Reading an antibody interface with an archaeal zinc ribbon protein

The target was a TFIIB-type zinc ribbon-containing protein from an Altiarchaeales archaeon, possibly just one domain of it.

Target sequence: MTKEKSFQFCPKCLSKDVSNDPSLESIAGGQLFNKHKCNKCGYSALLFPEMTEEEYEKLKEKIGEK

The binder was an antibody Fv, numbered sequentially along each chain.

Starting design: VH: QVQLVQSGAEVKKPGSSVKVSCKASGGTFSDNLVSWVRQAPGQGLEWMGWILPSFGVTNYAQKFQGRVIITADESSNTAYMELNSLKSEDTAVYYCAKDEDDYDGSGKISRGQELDIWGQGTMVTVSS VL: DIVLTQTPLSLPVSLGDQASISCRSSQSIDDDDGLNYFHWYLQKPGQSPKLLIYKVSNRASGVPDRFSGSGSGTDFTLKISRVEAEDLGVYFCSQALALVGATFGAGTKLELK

The predicted pose of the binder on its target:
């Protein structure tokens, strides 16, 4: 049984193209946290907001920009 | 025309929690961001986070991550901000705020966080 | 992330004066992103903040045309052409980074000499 899955998205540009930033992850003095980055606009943070695909599409329809 | 009405003042001890409510009156939140902003006495404004009430999706300022919980109940047109592990420096007026739906006439929400409608504020005093 | 530096922190005026308040952002925000989410608020004593100017230069509903905003990049300015008694209070600049979040300047108190 598959539950609806959520994904992270960039809160700056709304891109779903988000990945770990390995250059900040393992070398920063043994920190265990993965930094995330947006591959489209370069925004980086420890946490990105998450939505299901249905929620994300509704959000994009409600935003007053392209 | 929409007004945001907040719960009353609270006096809390360090280490406790507070939950402030923010009710939309004369309308609804209209699927807009509802933001929480606080102001310590004699200080400036500090953004805490937002919620999209229709989705329950939130984003928090890093300073408050792990201590703040923002929720909403669409059936009652009410948003909530809960702040845990209170310290004396959390003494502040807490505001909820949102943008106006028809700001540019499109009926769409803005991600620019133009906070046009503010609640009256809720004083939370943390003292031992 | 974004730090906004307002100057001056206190601005004593006489009624009828022209007033100018500056706000500098630690990050360059320009129209290349298609959006500049820079705003100005006024907080009168004992009141909640009120939006004055949004997206750099747009006056909010009911805001008199003696208020104007301008700027680009890192430097933004609010001007009041002729200060009236109802304009007294604390002015805050604000900048949002889309849905990431918002930040506020420390405020400028516009007060009578």
């Amino acid at each position: 049984m598959t539950k609806e899955k959520s994904f992270q998205f960039c809160p700056k540009c709304l891109s779903k193209d988000v990945s770990n930033d390995p250059s900040l992850e393992s070398i920063a003095g043994g920190q265990l946290f993965n930094k995330h980055k947006c591959n489209k606009c370069g925004y980086s943070a420890l946490l990105f907001p998450e939505m299901t695909e249905e929620e994300y599409e509704k959000l994009k329809e409600k935003i007053g920009e392209k | 025309q929409v007004q945001l009405v907040q719960s009353g003042a609270e006096v809390k001890k360090p280490g406790s929690s507070v939950k402030v409510s923010c009710k939309a009156s004369g309308g609804t939140f209209s699927d807009n961001l509802v933001s929480w902003v606080r102001q310590a006495p004699g200080q400036g404004l500090e953004w805490m986070g937002w919620i999209l009430p229709s989705f329950g999706v939130t984003n928090y300022a890093q300073k408050f991550q792990g201590r703040v919980i923002i929720t909403a109940d669409e059936s009652s047109n009410t948003a909530y901000m809960e702040l845990n592990s209170l310290k004396s420096e959390d003494t502040a007026v807490y505001y909820c705020a949102k943008d106006e739906d028809d700001y540019d006439g499109s009926g769409k929400i803005s991600r620019g966080q133009e906070l046009d409608i503010w609640g009256q504020g809720t004083m939370v005093t943390v003292s031992s | 992330d974004i730090v906004l530096t307002q100057t001056p922190l206190s601005l004593p005026v006489s009624l009828g004066d022209q007033a100018s308040i500056s706000c500098r952002s630690s990050q360059s925000i320009d129209d290349d992103d298609g959006l500049n989410y820079f705003h100005w608020y006024l907080q009168k004593p004992g009141q909640s903040p009120k939006l004055l100017i949004y997206k750099v230069s747009n006056r909010a509903s009911g805001v008199p045309d003696r208020f104007s905003g301008s700027g680009s990049g890192t430097d933004f300015t609010l001007k009041i052409s002729r200060v009236e008694a109802e304009d007294l209070g604390v002015y805050f600049c604000s900048q949002a980074l889309a849905l990431v979040g918002a930040t506020f300047g420390a405020g400028t108190k516009l007060e009578l000499k």

The target's site joined a loop around P11 and K12, a helix running through E55 to K62, and the charged tail beyond it. Initially, VH CDR-H2 lay against the helix, VH CDR-H3 followed the tail, and VL CDR-L3 covered the loop. All structures and binding effects here were computed, so experiments might show something different. Below, binder residues carry VH or VL, and unprefixed residues belong to the target. Each mutant was made from, and compared with, the parent, meaning the best design up to that point.

The first mutant was VH E100D, which the model suggested enhanced recognition of the target. The CDR-H3 glutamate had made no lasting contact, whereas the aspartate formed a hydrogen bond to K66 through its backbone. VH G107 also gained a backbone hydrogen bond to K62. Shortening the side chain while keeping its charge perhaps let the loop settle against the tail. This mutant became the parent.

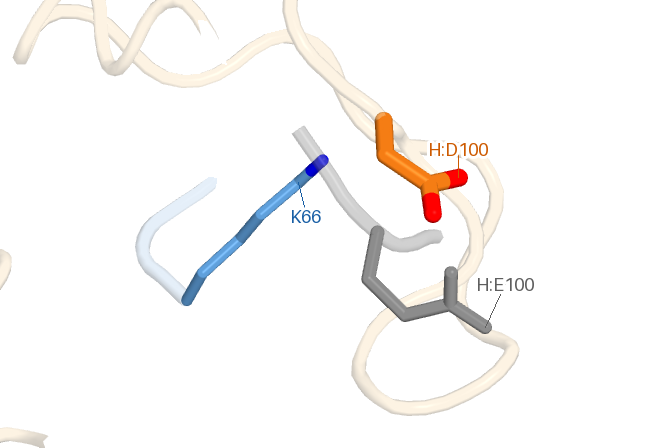
VH E100D near target K66, with the old side chain in gray, the new one in orange and target residues in blue. In every panel, a dashed line is a polar contact in that particular model; only those that persist from model to model count as bonds in the text.

With VH F55R + VL A98Q present, the binder's predicted hold loosened greatly. VH F55 had rested against M51, E55 and K58, and VL A98 against K12, but the mutant could not be placed reliably. Trading an aromatic ring for a positive charge beside K58 may have been costly, though the larger glutamine could also have interfered. The parent was kept.

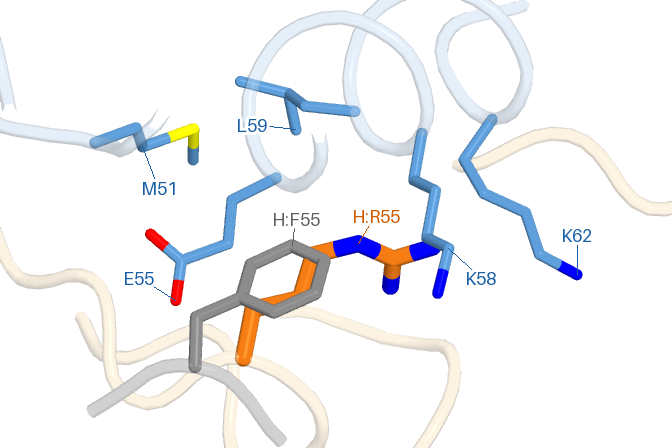
VH F55R with target M51, E55, K58, L59 and K62.

Taken as a pair, VH D99R + VL L99H was expected to bind far less tightly than the parent. In the parent, VH D99 formed a salt bridge with K66, while VL L99 lay against P11 and hydrogen-bonded to it, backbone to backbone. No dependable binding mode emerged. Arginine would be expected to repel K66, and histidine is more polar than leucine, so either change could have mattered.

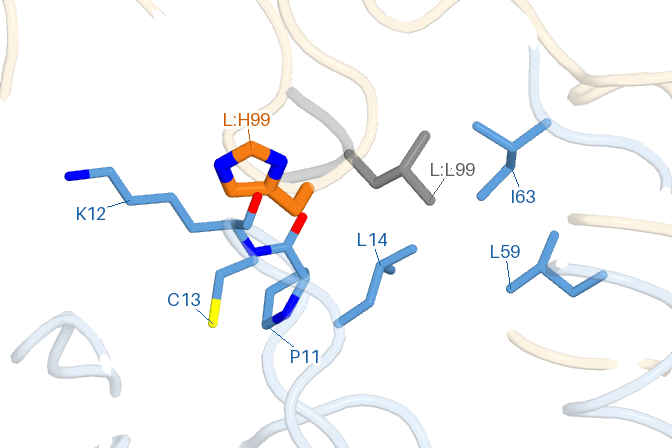
VL L99H, overlaid on the parent's pose, with target P11, K12, C13, L14, L59 and I63.

For VH G107A + VH I109T, predicted binding deteriorated. The alanine lost the glycine's backbone hydrogen bond to K62. VH I109 had made backbone hydrogen bonds with K62 and G64 and nestled against K62 and I63, whereas threonine only grazed that pair. The bonds from VH K108 to E61 and VL K55 to E65 also disappeared. Side-chain changes can evidently disturb main-chain pairing, and neither was kept.

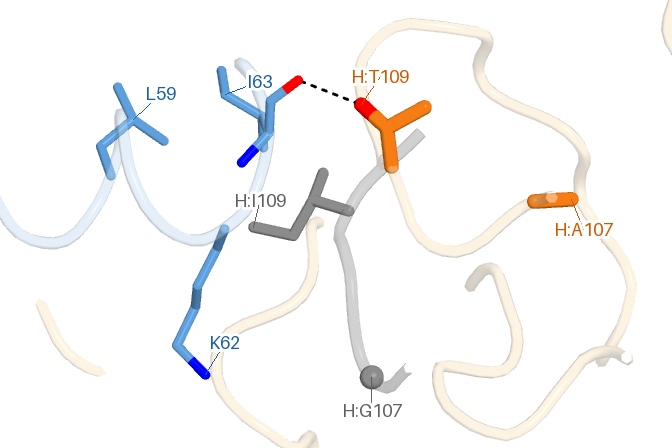
VH I109T + VH G107A with target L59, K62 and I63.

VL A102P gave a loss in predicted affinity. Neither alanine nor proline held any steady contact with the target, and VL L99 actually gained contacts with L14 and I63, so the contacts did not explain the result. Proline may have restricted the CDR-L3 backbone. The parent stayed.

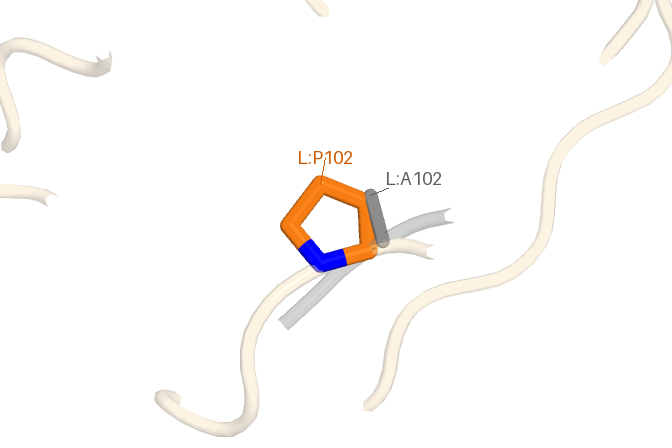
VL A102P, with no target residue close enough to be drawn.

In terms of binding, VH D99N + VL L99R was predicted to be far inferior to the parent, and its position on the target was uncertain. Asparagine resembles aspartate in shape but lacks the charge for a salt bridge with K66. Arginine brought a charge where leucine had covered nonpolar P11. Since both changes came together, their costs could not be separated.

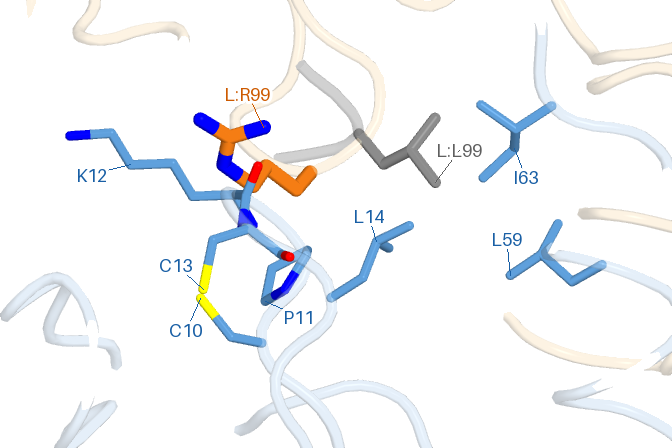
VL L99R, overlaid on the parent's pose, with target C10, P11, K12, C13, L14, L59 and I63.

For VH N32H + VH G112A, the model suggested enhanced recognition. Neither original residue had touched the target steadily; histidine now brushed K62, while alanine stayed clear. Elsewhere, VL L35 reached K66 and VL L99 reached L59, although the VL K55 salt bridge to E65 and the VL L99 backbone bond to P11 were lost. This mixed exchange offered no clear explanation, but both changes passed into the new parent.

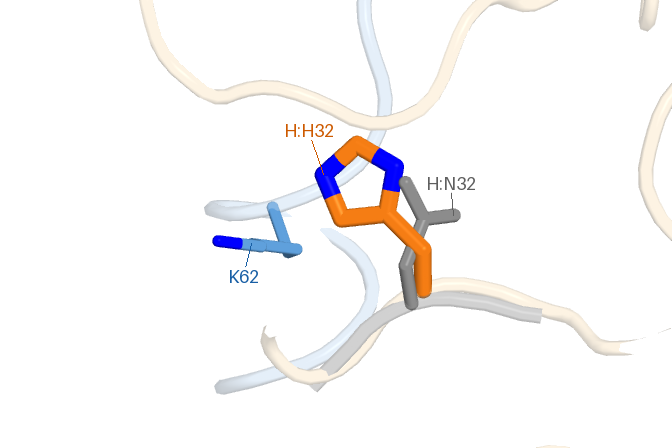
VH N32H with target K62.

Once VH I109Y + VH R111W were present, the modelled hold loosened sharply. VH I109 had paired with the backbone of K62 and G64, while VH R111 only skimmed K12 and the tail. The mutant yielded no trustworthy arrangement. Two bulky rings may have crowded this stretch of CDR-H3, and both were discarded.

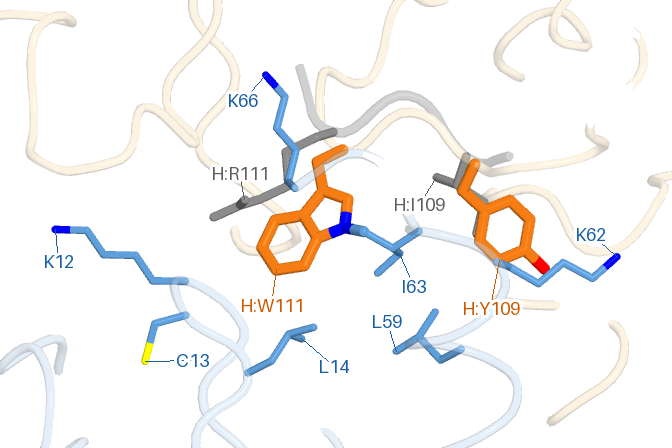
VH I109Y + VH R111W with target K12, C13, L14, L59, K62, I63 and K66.

Taken together, VH V57L + VH R111L gave a mutant predicted to bind more tightly than the parent. VH L57 kept valine's contact with M51 but not with E50. VH L111 settled against I63, a plausible hydrophobic match where arginine had made only glancing contacts. The pose also shifted: VH D31 gained a salt bridge with K62, VH H32 a hydrogen bond to K66, and VH F55 a contact with L59, while VH S30 and VH G107 lost their backbone bonds to K62. The benefit could not be assigned to either leucine, and both were carried forward.

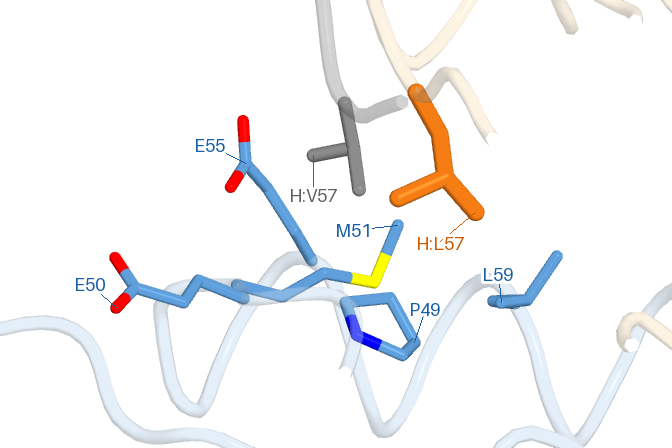
VH V57L with target P49, E50, M51, E55 and L59.

With VL L99F + VL A102T, predicted binding declined. In this parent, VL L99 touched F9, P11 and L14 and again had its backbone bond to P11. Phenylalanine kept that bond, but exchanged F9 for L59 and I63. Position VL 102 stayed off the target. The contacts revealed no obvious defect, so reaching additional hydrophobic residues was no guarantee of improvement. The parent was retained.

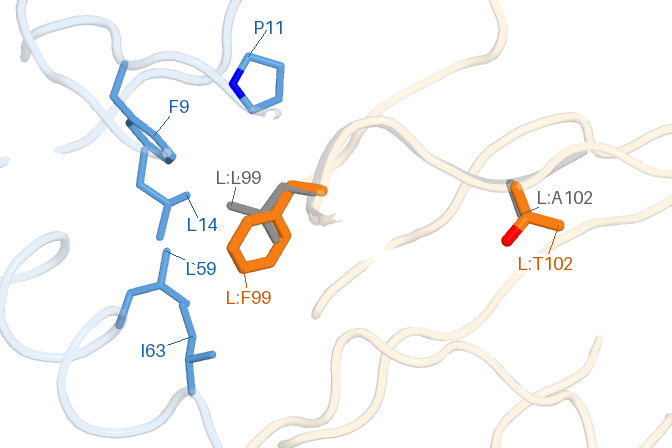
VL L99F + VL A102T with target F9, P11, L14, L59 and I63.

VL A98W + VL V100Y brought a large loss in predicted affinity. The small alanine had sat against K12, and the valine against P11, K12 and Y43. With aromatic replacements, no reliable complex was found, possibly because CDR-L3 lay too close to the target's loop to accommodate them.

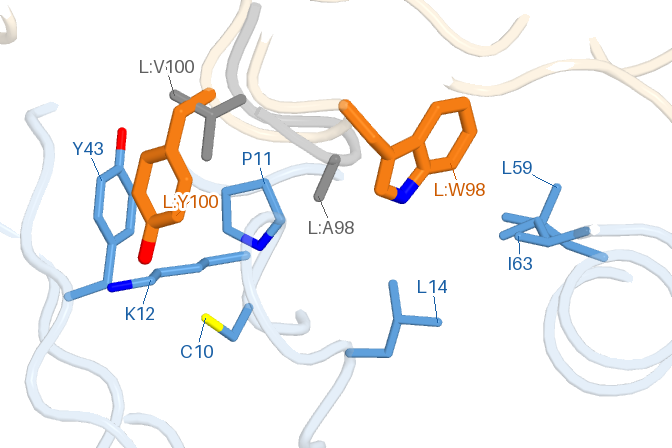
VL V100Y + VL A98W, overlaid on the parent's pose, with target C10, P11, K12, L14, Y43, L59 and I63.

As a binder, VH H32N + VH F55L was computed to be inferior to the parent. Restoring asparagine removed the hydrogen bond to K66, and VH D99 and VH S110 lost that lysine too. VH F55 had spanned M51, E55, K58 and L59, whereas leucine reached only L59. Both the thinner coverage of the helix and the release of the tail probably contributed, and neither change was kept.

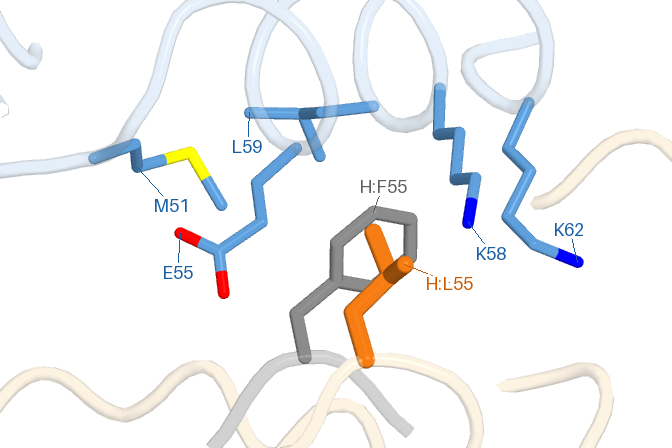
VH F55L with target M51, E55, K58, L59 and K62.

For VH D31T + VH D99K, the model suggested severely hindered recognition. The aspartates had formed salt bridges with K62 and K66 respectively, and neither replacement maintained a contact. VH H32 and VH S110 also let go of K66. Removing negative charge and adding positive charge probably suited these lysines poorly, so the parent stood.

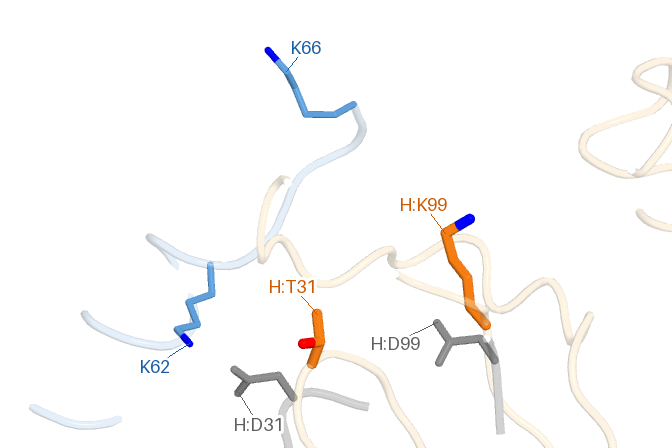
VH D31T + VH D99K with target K62 and K66.

When VH I109F + VL L97S were introduced, the predicted hold weakened greatly. Phenylalanine preserved the backbone bonds to K62 and G64 and added contacts with L59 and I63, but serine only skimmed P11 and K12, where leucine had leaned on K12. VH H32 and VH D99 lost their bonds to K66, and VH K108 its bond to E61. The ring may have displaced its neighbours, or the serine may have left the loop unsupported. Both were dropped.

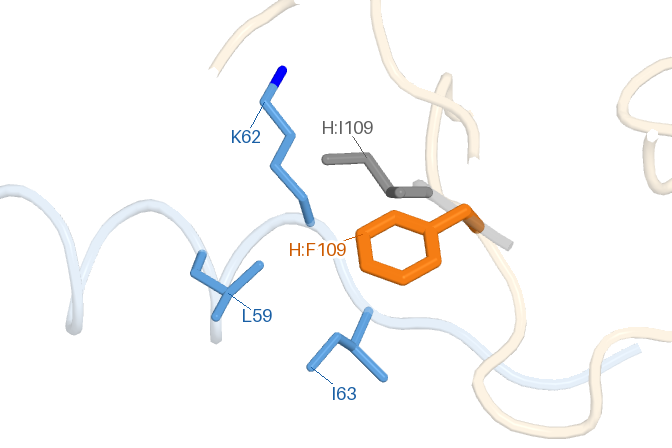
VH I109F with target L59, K62 and I63.

As a pair, VH D99I + VL Y37L was predicted to bind much less tightly than the parent. Isoleucine could not replace the salt bridge to K66, and leucine lacked the hydroxyl with which tyrosine could hydrogen-bond to E65. Neither held a contact, and the VL K55 salt bridge to E65 went as well. Nonpolar side chains apparently served the charged tail badly.

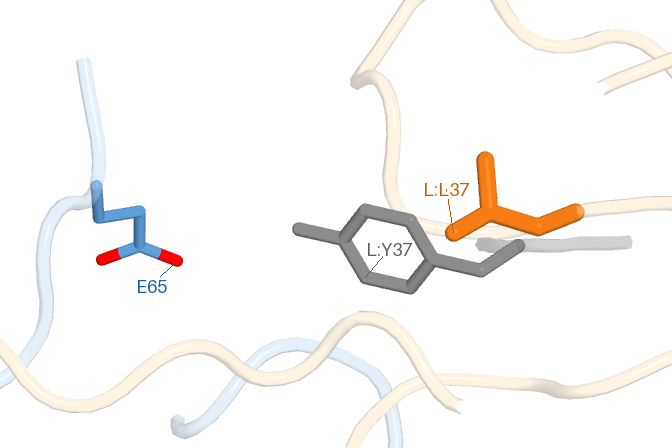
VL Y37L with target E65.

The best design overall therefore carried VH N32H + VH V57L + VH E100D + VH R111L + VH G112A, with VL unchanged. It was predicted to bind far better than the starting design, although its modelled interface was only moderately confident.

Final design: VH: QVQLVQSGAEVKKPGSSVKVSCKASGGTFSDHLVSWVRQAPGQGLEWMGWILPSFGLTNYAQKFQGRVIITADESSNTAYMELNSLKSEDTAVYYCAKDDDDYDGSGKISLAQELDIWGQGTMVTVSS VL: DIVLTQTPLSLPVSLGDQASISCRSSQSIDDDDGLNYFHWYLQKPGQSPKLLIYKVSNRASGVPDRFSGSGSGTDFTLKISRVEAEDLGVYFCSQALALVGATFGAGTKLELK

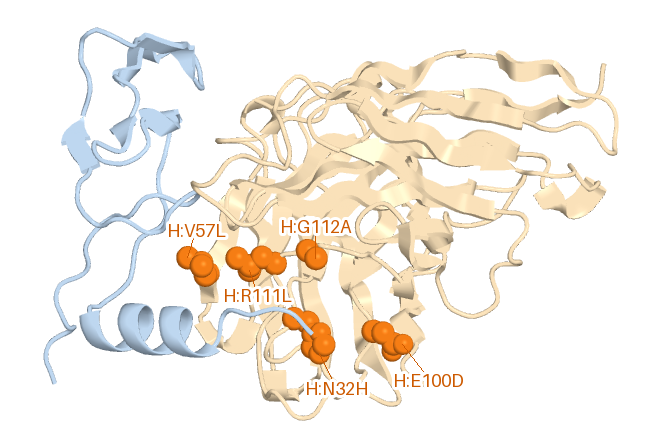
The whole final complex, with the target in pale blue, the binder in pale orange and side chains that differ from the start as orange spheres.

The predictions favored complementary charges and hydrogen-bonding groups around the target's tail: VH D31 facing K62, VH D99 and VH H32 facing K66, and VL Y37 and VL K55 facing E65. They also favored aspartate at VH 100, the only beneficial change tested alone. Between these polar contacts, they preferred moderately sized aliphatic residues, with VH I109 pairing along the backbone of K62 and G64 and VH L111 against I63. The helix was best covered by aromatic VH F55, with VH L57 beside M51, and the P11 and K12 loop by the compact nonpolar run of VL L97, VL A98, VL L99 and VL V100.

The predictions disfavored losing the acid at VH 99, adding positive charge near the target's lysines, putting bulky rings into the contacting stretches of either CDR3, and placing proline at VL 102. Apart from the proline, these warnings came from paired changes, so they were less certain for any single position.